Substitutions in a minibinder against flagellar protein FlbD

The target is the bacterial flagellar protein FlbD.

Target sequence: MIMLTKFNSKTNKKGEFVLNAEIIESIEETPDTVVTLTNGKKLIVEEPMEEIVKRTIKYRRALHQN

Starting binder sequence: SMRERANKIIEAGRNAPPSSYFKYMIELAAFLESEIGGGLEDSAVKGYKEILKAKKPKIVFLNVMESLLNEAIAKKKAKEAAAAKAHQ

Computed backbone of the complex, before any changes:
Amino acid sequence: MIMLTKFNSKTNKKGEFVLNAEIIESIEETPDTVVTLTNGKKLIVEEPMEEIVKRTIKYRRALHQN
Amino acid sequence: SMRERANKIIEAGRNAPPSSYFKYMIELAAFLESEIGGGLEDSAVKGYKEILKAKKPKIVFLNVMESLLNEAIAKKKAKEAAAAKAHQ
């Protein structure tokens, strides 16, 4: 799980949420950061792509600890 | 060994659809970082951006996966060499 900040364009408000990184299909910057999930749903987030990739690696690395 | 386990992840990604490339790249990078103590995050970001731009993403994806493994091997070898020098 990684924490991200979603911008809701309908309400013009930000909110932190937790995302299961396993359901991330792709990340694009055009110029907004758009995360596409495996079910086709798209989320606009405040974090740049670089940060999402790094957070995902760091979280998954912690799962390899034993 | 690190190489053998990394190659299993790479082969799983080779047989996977493009929708899974992010997942397998992350899995490989995270495993390799756990083995070498970090240092692959910037390379993973750069590699993923290249996958997104690619007309034939499978070839680029596999090249990125191999590049991450090679970088991890080089970093581990350099770390071992530095440790050996410290014991002189």

All structures and binding outcomes here are computed predictions, and experiments might show something different.

In the first round, A29Y/G38D is expected to weaken binding severely compared with the starting design. Ala29, on the binder's second helix, sits against target Ile57, while Gly38, in the following loop, only grazes target Arg61. The variant cannot be placed reliably on the target, so there are no new contacts to read. A tyrosine may be too large for the space the alanine fills, though this round alone cannot separate the two substitutions.

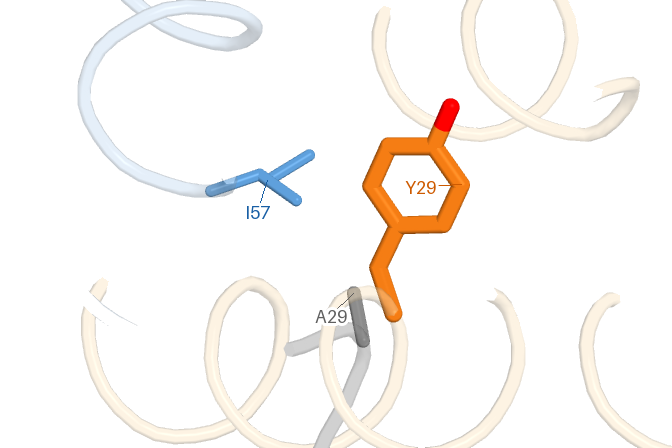
A29Y beside target Ile57, with the old side chain in gray, the new one in orange and the target in blue. Throughout, dashed lines are the polar contacts of just the one model drawn; the text goes by what most predictions agree on, which may be fewer bonds.

When you put E33D/Y48R into the starting binder, predicted affinity for the target falls sharply. Asp33 keeps the salt bridge that Glu33 makes to target Arg61 and also touches Ile57. On the binder's third helix, Arg48 retains the tyrosine's hydrogen bond to the backbone of target Ile27 and its contact with Met49, but no longer lies against Ile27. Contacts along the second helix rearrange too. Trading an aromatic ring for a charge beside these hydrophobic residues is a plausible cost, but the aspartate may contribute.

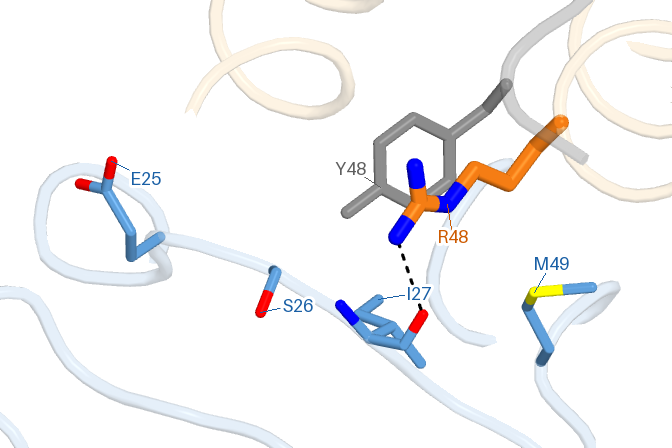
Y48R with target Glu25, Ser26, Ile27 and Met49.

With A30L/Y48R, the binder is predicted to rank far below the starting design. Binder Ala30 normally nestles against target Arg60 and Arg61, where leucine could be crowded, but no dependable bound structure emerges to check this. Both variants carrying Arg48 fare badly, which casts suspicion on it without isolating it.

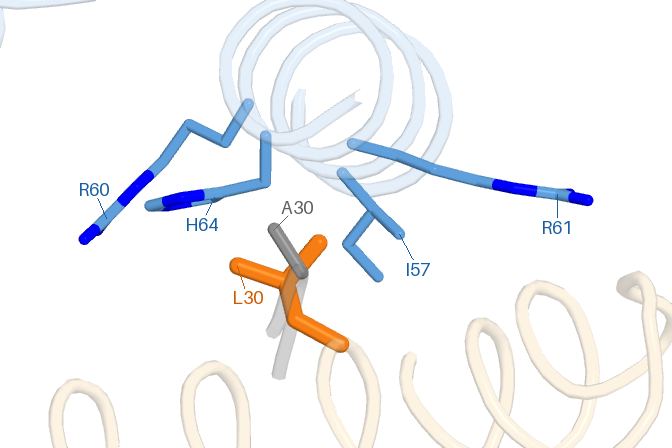
A30L with target Ile57, Arg60, Arg61 and His64.

The modelled interaction made by the E41D variant keeps about the strength of the starting design. Binder Glu41 rests against target Lys54 and Ile57, and the shorter aspartate reaches only Lys54. The Ile57 contact from this position therefore seems dispensable. With nothing gained, Glu41 stays.

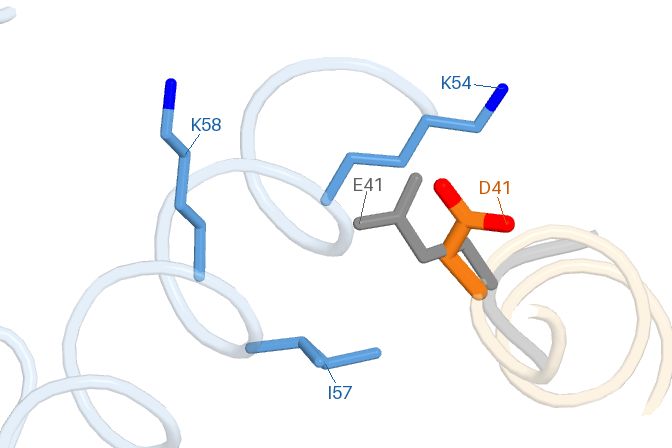
E41D with target Lys54, Ile57 and Lys58.

Relative to the starting design, G38D alone is predicted to bind about the same. The aspartate turns a glancing contact with target Arg61 into a salt bridge, but pairing charges costs them some hydration, which may cancel the benefit. It is not kept. Its neutrality does point to A29Y as the likely source of trouble in the first round.

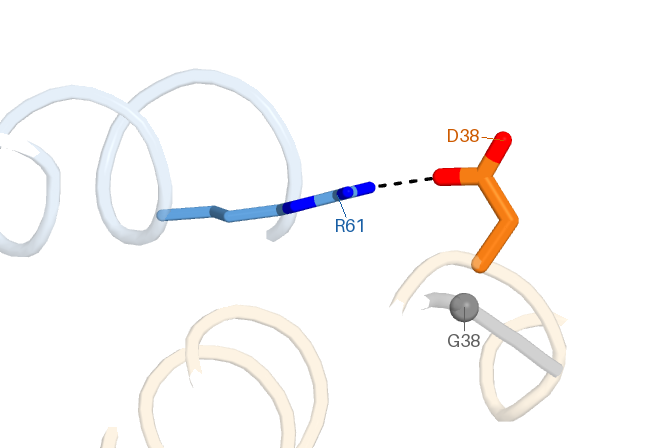
G38D beside target Arg61.

G38Y is expected to leave binding essentially as it is. Where glycine brushes target Arg61, the tyrosine finds no lasting partner. This binder loop position apparently accepts either a ring or a negative charge without profiting, and the starting sequence remains the best design so far.

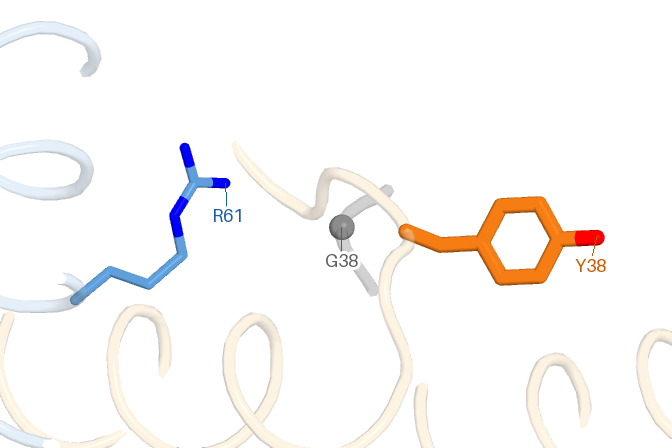
G38Y beside target Arg61.

When you put I26V into the binder, computed affinity for the target holds. Valine is one carbon smaller but still branched and hydrophobic, and it meets the same target residues as isoleucine: Thr56, Ile57 and Arg60. That preserved packing probably explains the tolerance. Ile26 is retained.

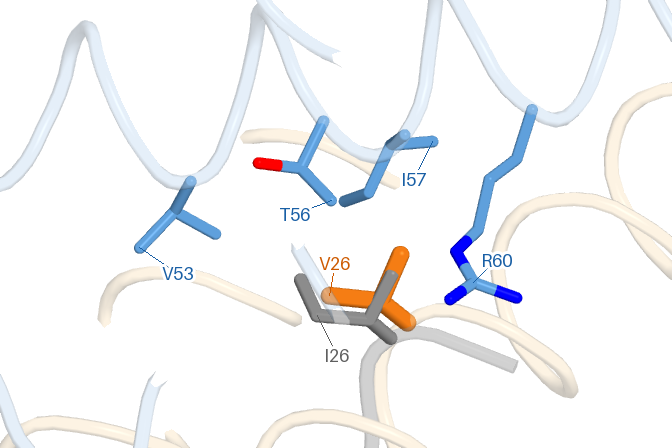
I26V with target Val53, Thr56, Ile57 and Arg60.

With K23Q, the binder is predicted to rank above the best design so far. Lys23, on the binder's second helix, hardly reaches target Arg60. Glutamine instead hydrogen bonds to the backbone of target Ala21 and Ile24 and leans against Glu22. An amide can both donate and accept hydrogen bonds, which suits the exposed backbone of a loop, and removing a positive charge near Arg60 may also help. K23Q is carried forward.

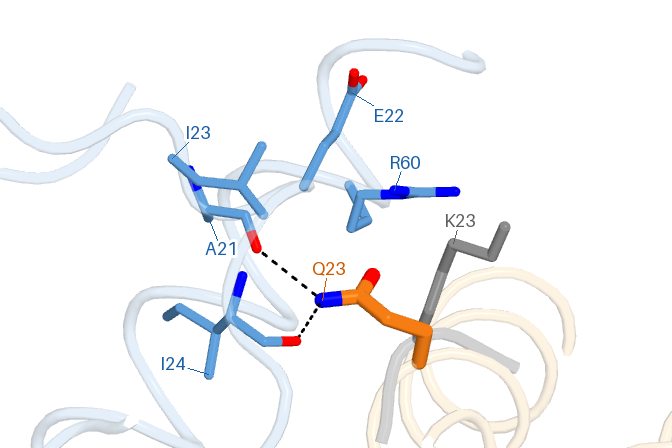
K23Q with target Ala21, Glu22, Ile23, Ile24 and Arg60.

The modelled interaction made by the F22L/L52F variant loses strength against the best design so far. Binder Phe22 fits among target Ile24, Ile27 and Thr56, whereas leucine keeps Ile27, picks up Ser26 and gives up the others. At binder position 52, phenylalanine leaves target Met49 for Glu28, a charged partner with little to offer a ring. Either change could account for the loss, and neither is kept.

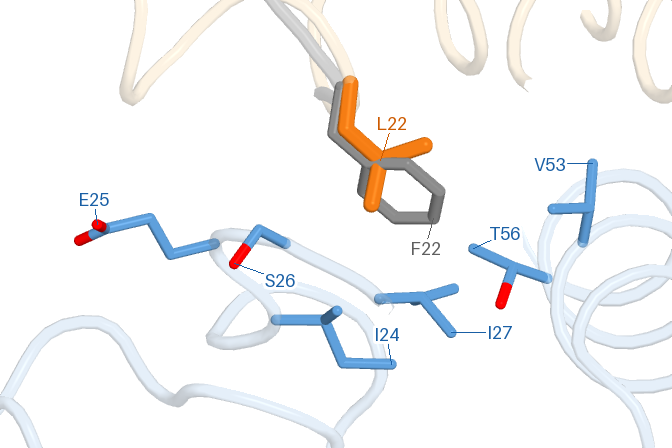
F22L with nearby target residues, including Ile24, Ser26, Ile27 and Thr56.

Relative to the best design so far, S34I/L52K is predicted to bind better. Binder Ser34 only skims target Arg61, while isoleucine lies along Arg61, His64 and Gln65, covering more of the target helix. Lys52 exchanges the leucine's contact with target Met49 for a salt bridge to Glu28, and binder Glu41 gains one to target Lys58. Both added packing and charge pairing are reasonable explanations, and their shares cannot be separated. The two substitutions join K23Q in the best design so far.

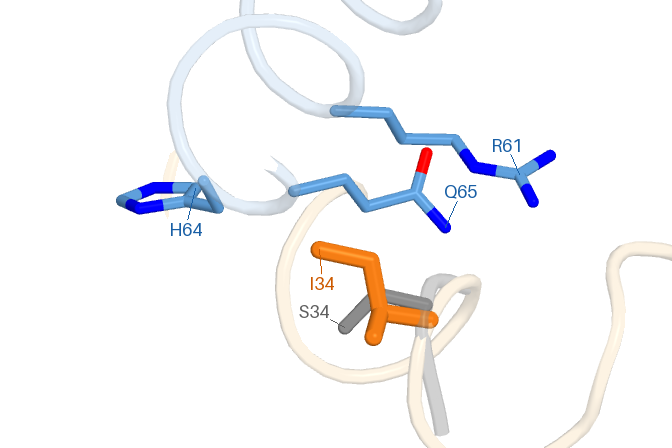
S34I with target Arg61, His64 and Gln65.

Q23I is expected to weaken binding greatly. In the best design so far, Gln23 hydrogen bonds to target Arg60 as well as to the backbone of Ala21 and Ile24. The isoleucine side chain can make none of these bonds and settles against target Glu25. Binder Ser19 and Ser20 gain hydrogen bonds to that glutamate, apparently without making up the difference. As a single substitution, this is good evidence that the glutamine's polar contacts matter.

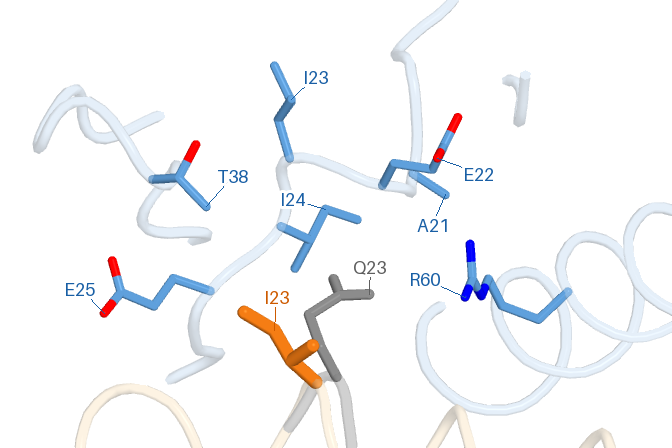
Q23I with target Ala21 through Glu25, Thr38 and Arg60.

When you put S19H/G38Q into the binder, predicted affinity drops steeply. Binder Ser19 sits against target Glu25, which histidine scarcely reaches, and Gln38 has no stable partner. The whole binder shifts: its Glu27 engages target Arg60 and His64, while its Glu41 loses Lys54, Ile57 and Lys58. Since position 38 tolerates aspartate and tyrosine, the bulkier residue at 19 is the likelier cause, although it is not tested alone.

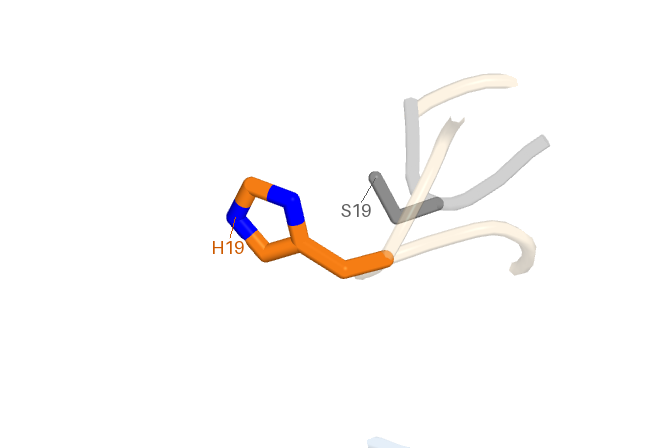
S19H, with the previous binder superimposed on the new pose.

With E33I/I34K, the binder is expected to rank below the best design so far. Ile33 still touches target Arg61 but cannot form the glutamate's salt bridge. Lys34 replaces the isoleucine's packing along target Arg61, His64 and Gln65 with a hydrogen bond to the His64 backbone, and binder Glu41 loses target Ile57 and Lys58. Together the substitutions make the binder more positive opposite an arginine-rich stretch of helix, which may add to the cost of the lost contacts.

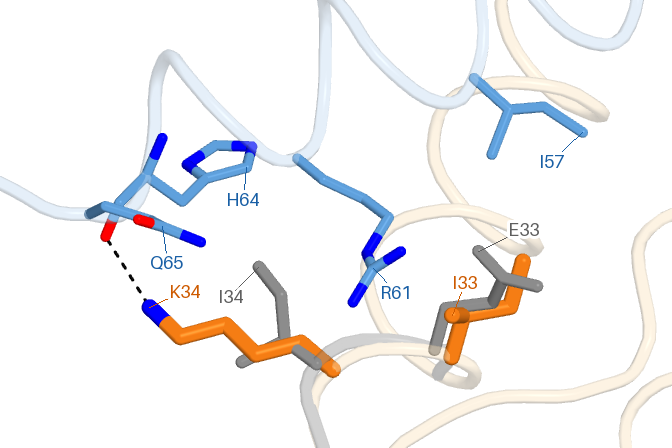
E33I/I34K with target Ile57, Arg61, His64 and Gln65.

The interaction made by the F22L/A44V variant is computed to be weaker than that of the best design so far. Leu22 again holds target Ile27 but loses Ile24 and Thr56. Val44 makes fuller contact with target Val53 and Ile57 than alanine does. Elsewhere, binder Lys49 gains a salt bridge to target Glu50, while binder Asp42 loses its bridge to Lys54 and binder Ile34 parts from Arg61. Both variants containing F22L lose ground, suggesting that the ring is valuable, though each has a second substitution.

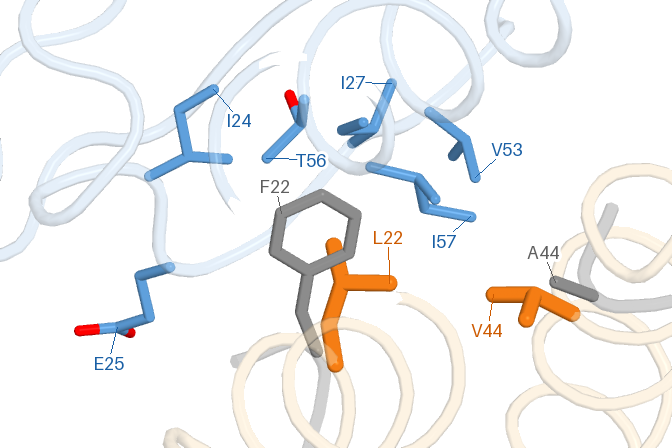
F22L/A44V with target Ile24, Glu25, Ile27, Val53, Thr56 and Ile57.

Relative to the best design so far, E41Q is predicted to bind about equally well. Glutamine preserves the contacts with target Lys54 and Ile57 but drops the salt bridge to Lys58, while binder Glu27 gains a hydrogen bond to target His64. Either that bridge is worth little or the new bond offsets it. The design keeps Glu41.

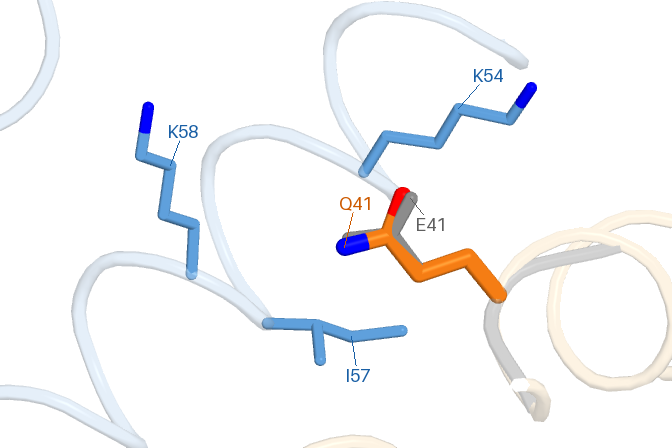
E41Q with target Lys54, Ile57 and Lys58.

Q23K/E27Q is expected to weaken binding. Restoring lysine at binder position 23 removes the hydrogen bonds to target Ala21, Ile24 and Arg60 and leaves no persistent contact in their place. Binder residue 27 stays at the fringe of Arg60 whether it is glutamate or glutamine. The loss most likely comes from undoing K23Q, in keeping with that substitution's earlier gain.

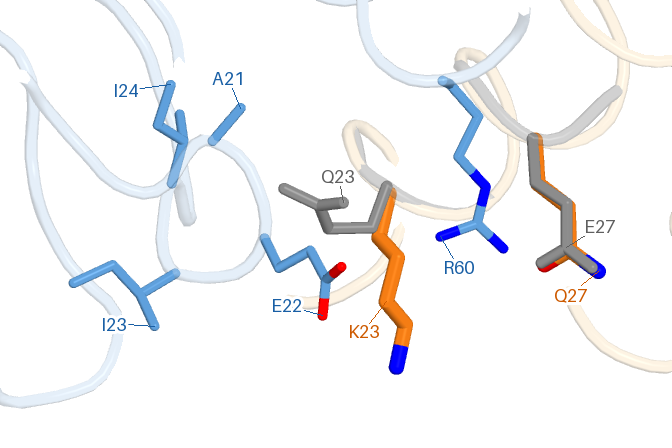
Q23K/E27Q with target Ala21 through Ile24 and Arg60.

When you put Q23N into the binder, predicted affinity for the target falls. Asparagine still hydrogen bonds to target Arg60 and the Ile24 backbone, but it bonds to the backbone of Glu22 in place of Ala21 and no longer rests against Glu22. The amide is the same, so glutamine's extra methylene seems to supply useful reach and packing.

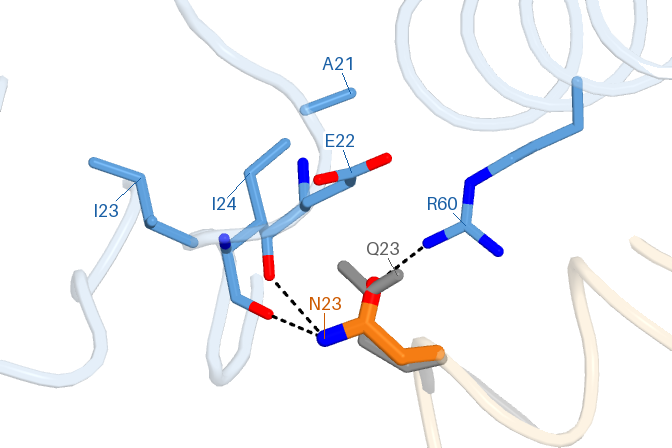
Q23N with target Ala21 through Ile24 and Arg60.

The best design overall is K23Q/S34I/L52K. It is predicted to bind far better than the starting design, and its interface is modelled with confidence.

Final binder sequence: SMRERANKIIEAGRNAPPSSYFQYMIELAAFLEIEIGGGLEDSAVKGYKEIKKAKKPKIVFLNVMESLLNEAIAKKKAKEAAAAKAHQ

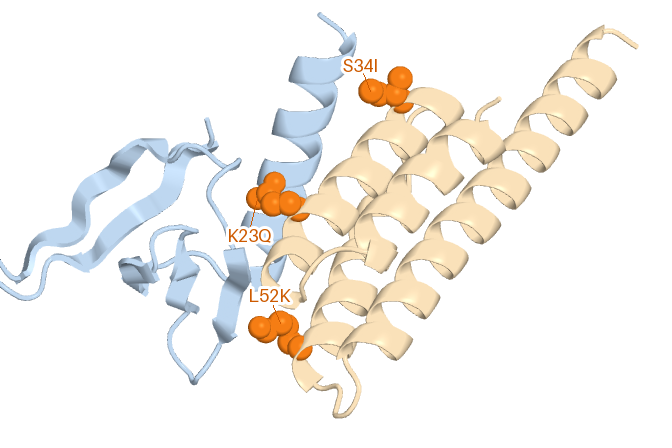
The final complex, with the target in pale blue, the binder in pale orange and the side chains that differ from the start as orange spheres.

Against FlbD, the predictions favor a hydrophobic middle flanked by well-placed polar groups. On the binder's second helix, that means phenylalanine at 22 against target Ile24, Ile27 and Thr56, and isoleucine or valine at 26. Alanines at 29 and 30 appear to suit the close approach to target Ile57, Arg60 and Arg61. The clearest preference is glutamine at binder position 23, which bonds to the backbone of the target loop and outperforms lysine, isoleucine and even asparagine.

On the evidence of paired substitutions, the predictions also favor an acid at binder position 33 facing target Arg61, isoleucine at 34 along Arg61, His64 and Gln65, tyrosine at 48 by Met49 and the Ile27 backbone, and lysine at 52 opposite Glu28. Binder positions 38 and 41 tolerate the single substitutions tried, and a salt bridge at either brings no clear advantage. The changes to avoid are any of the tested replacements of Gln23 and, less certainly, bulk at 19, 29 or 30, leucine at 22, and positive charge at 34 or 48.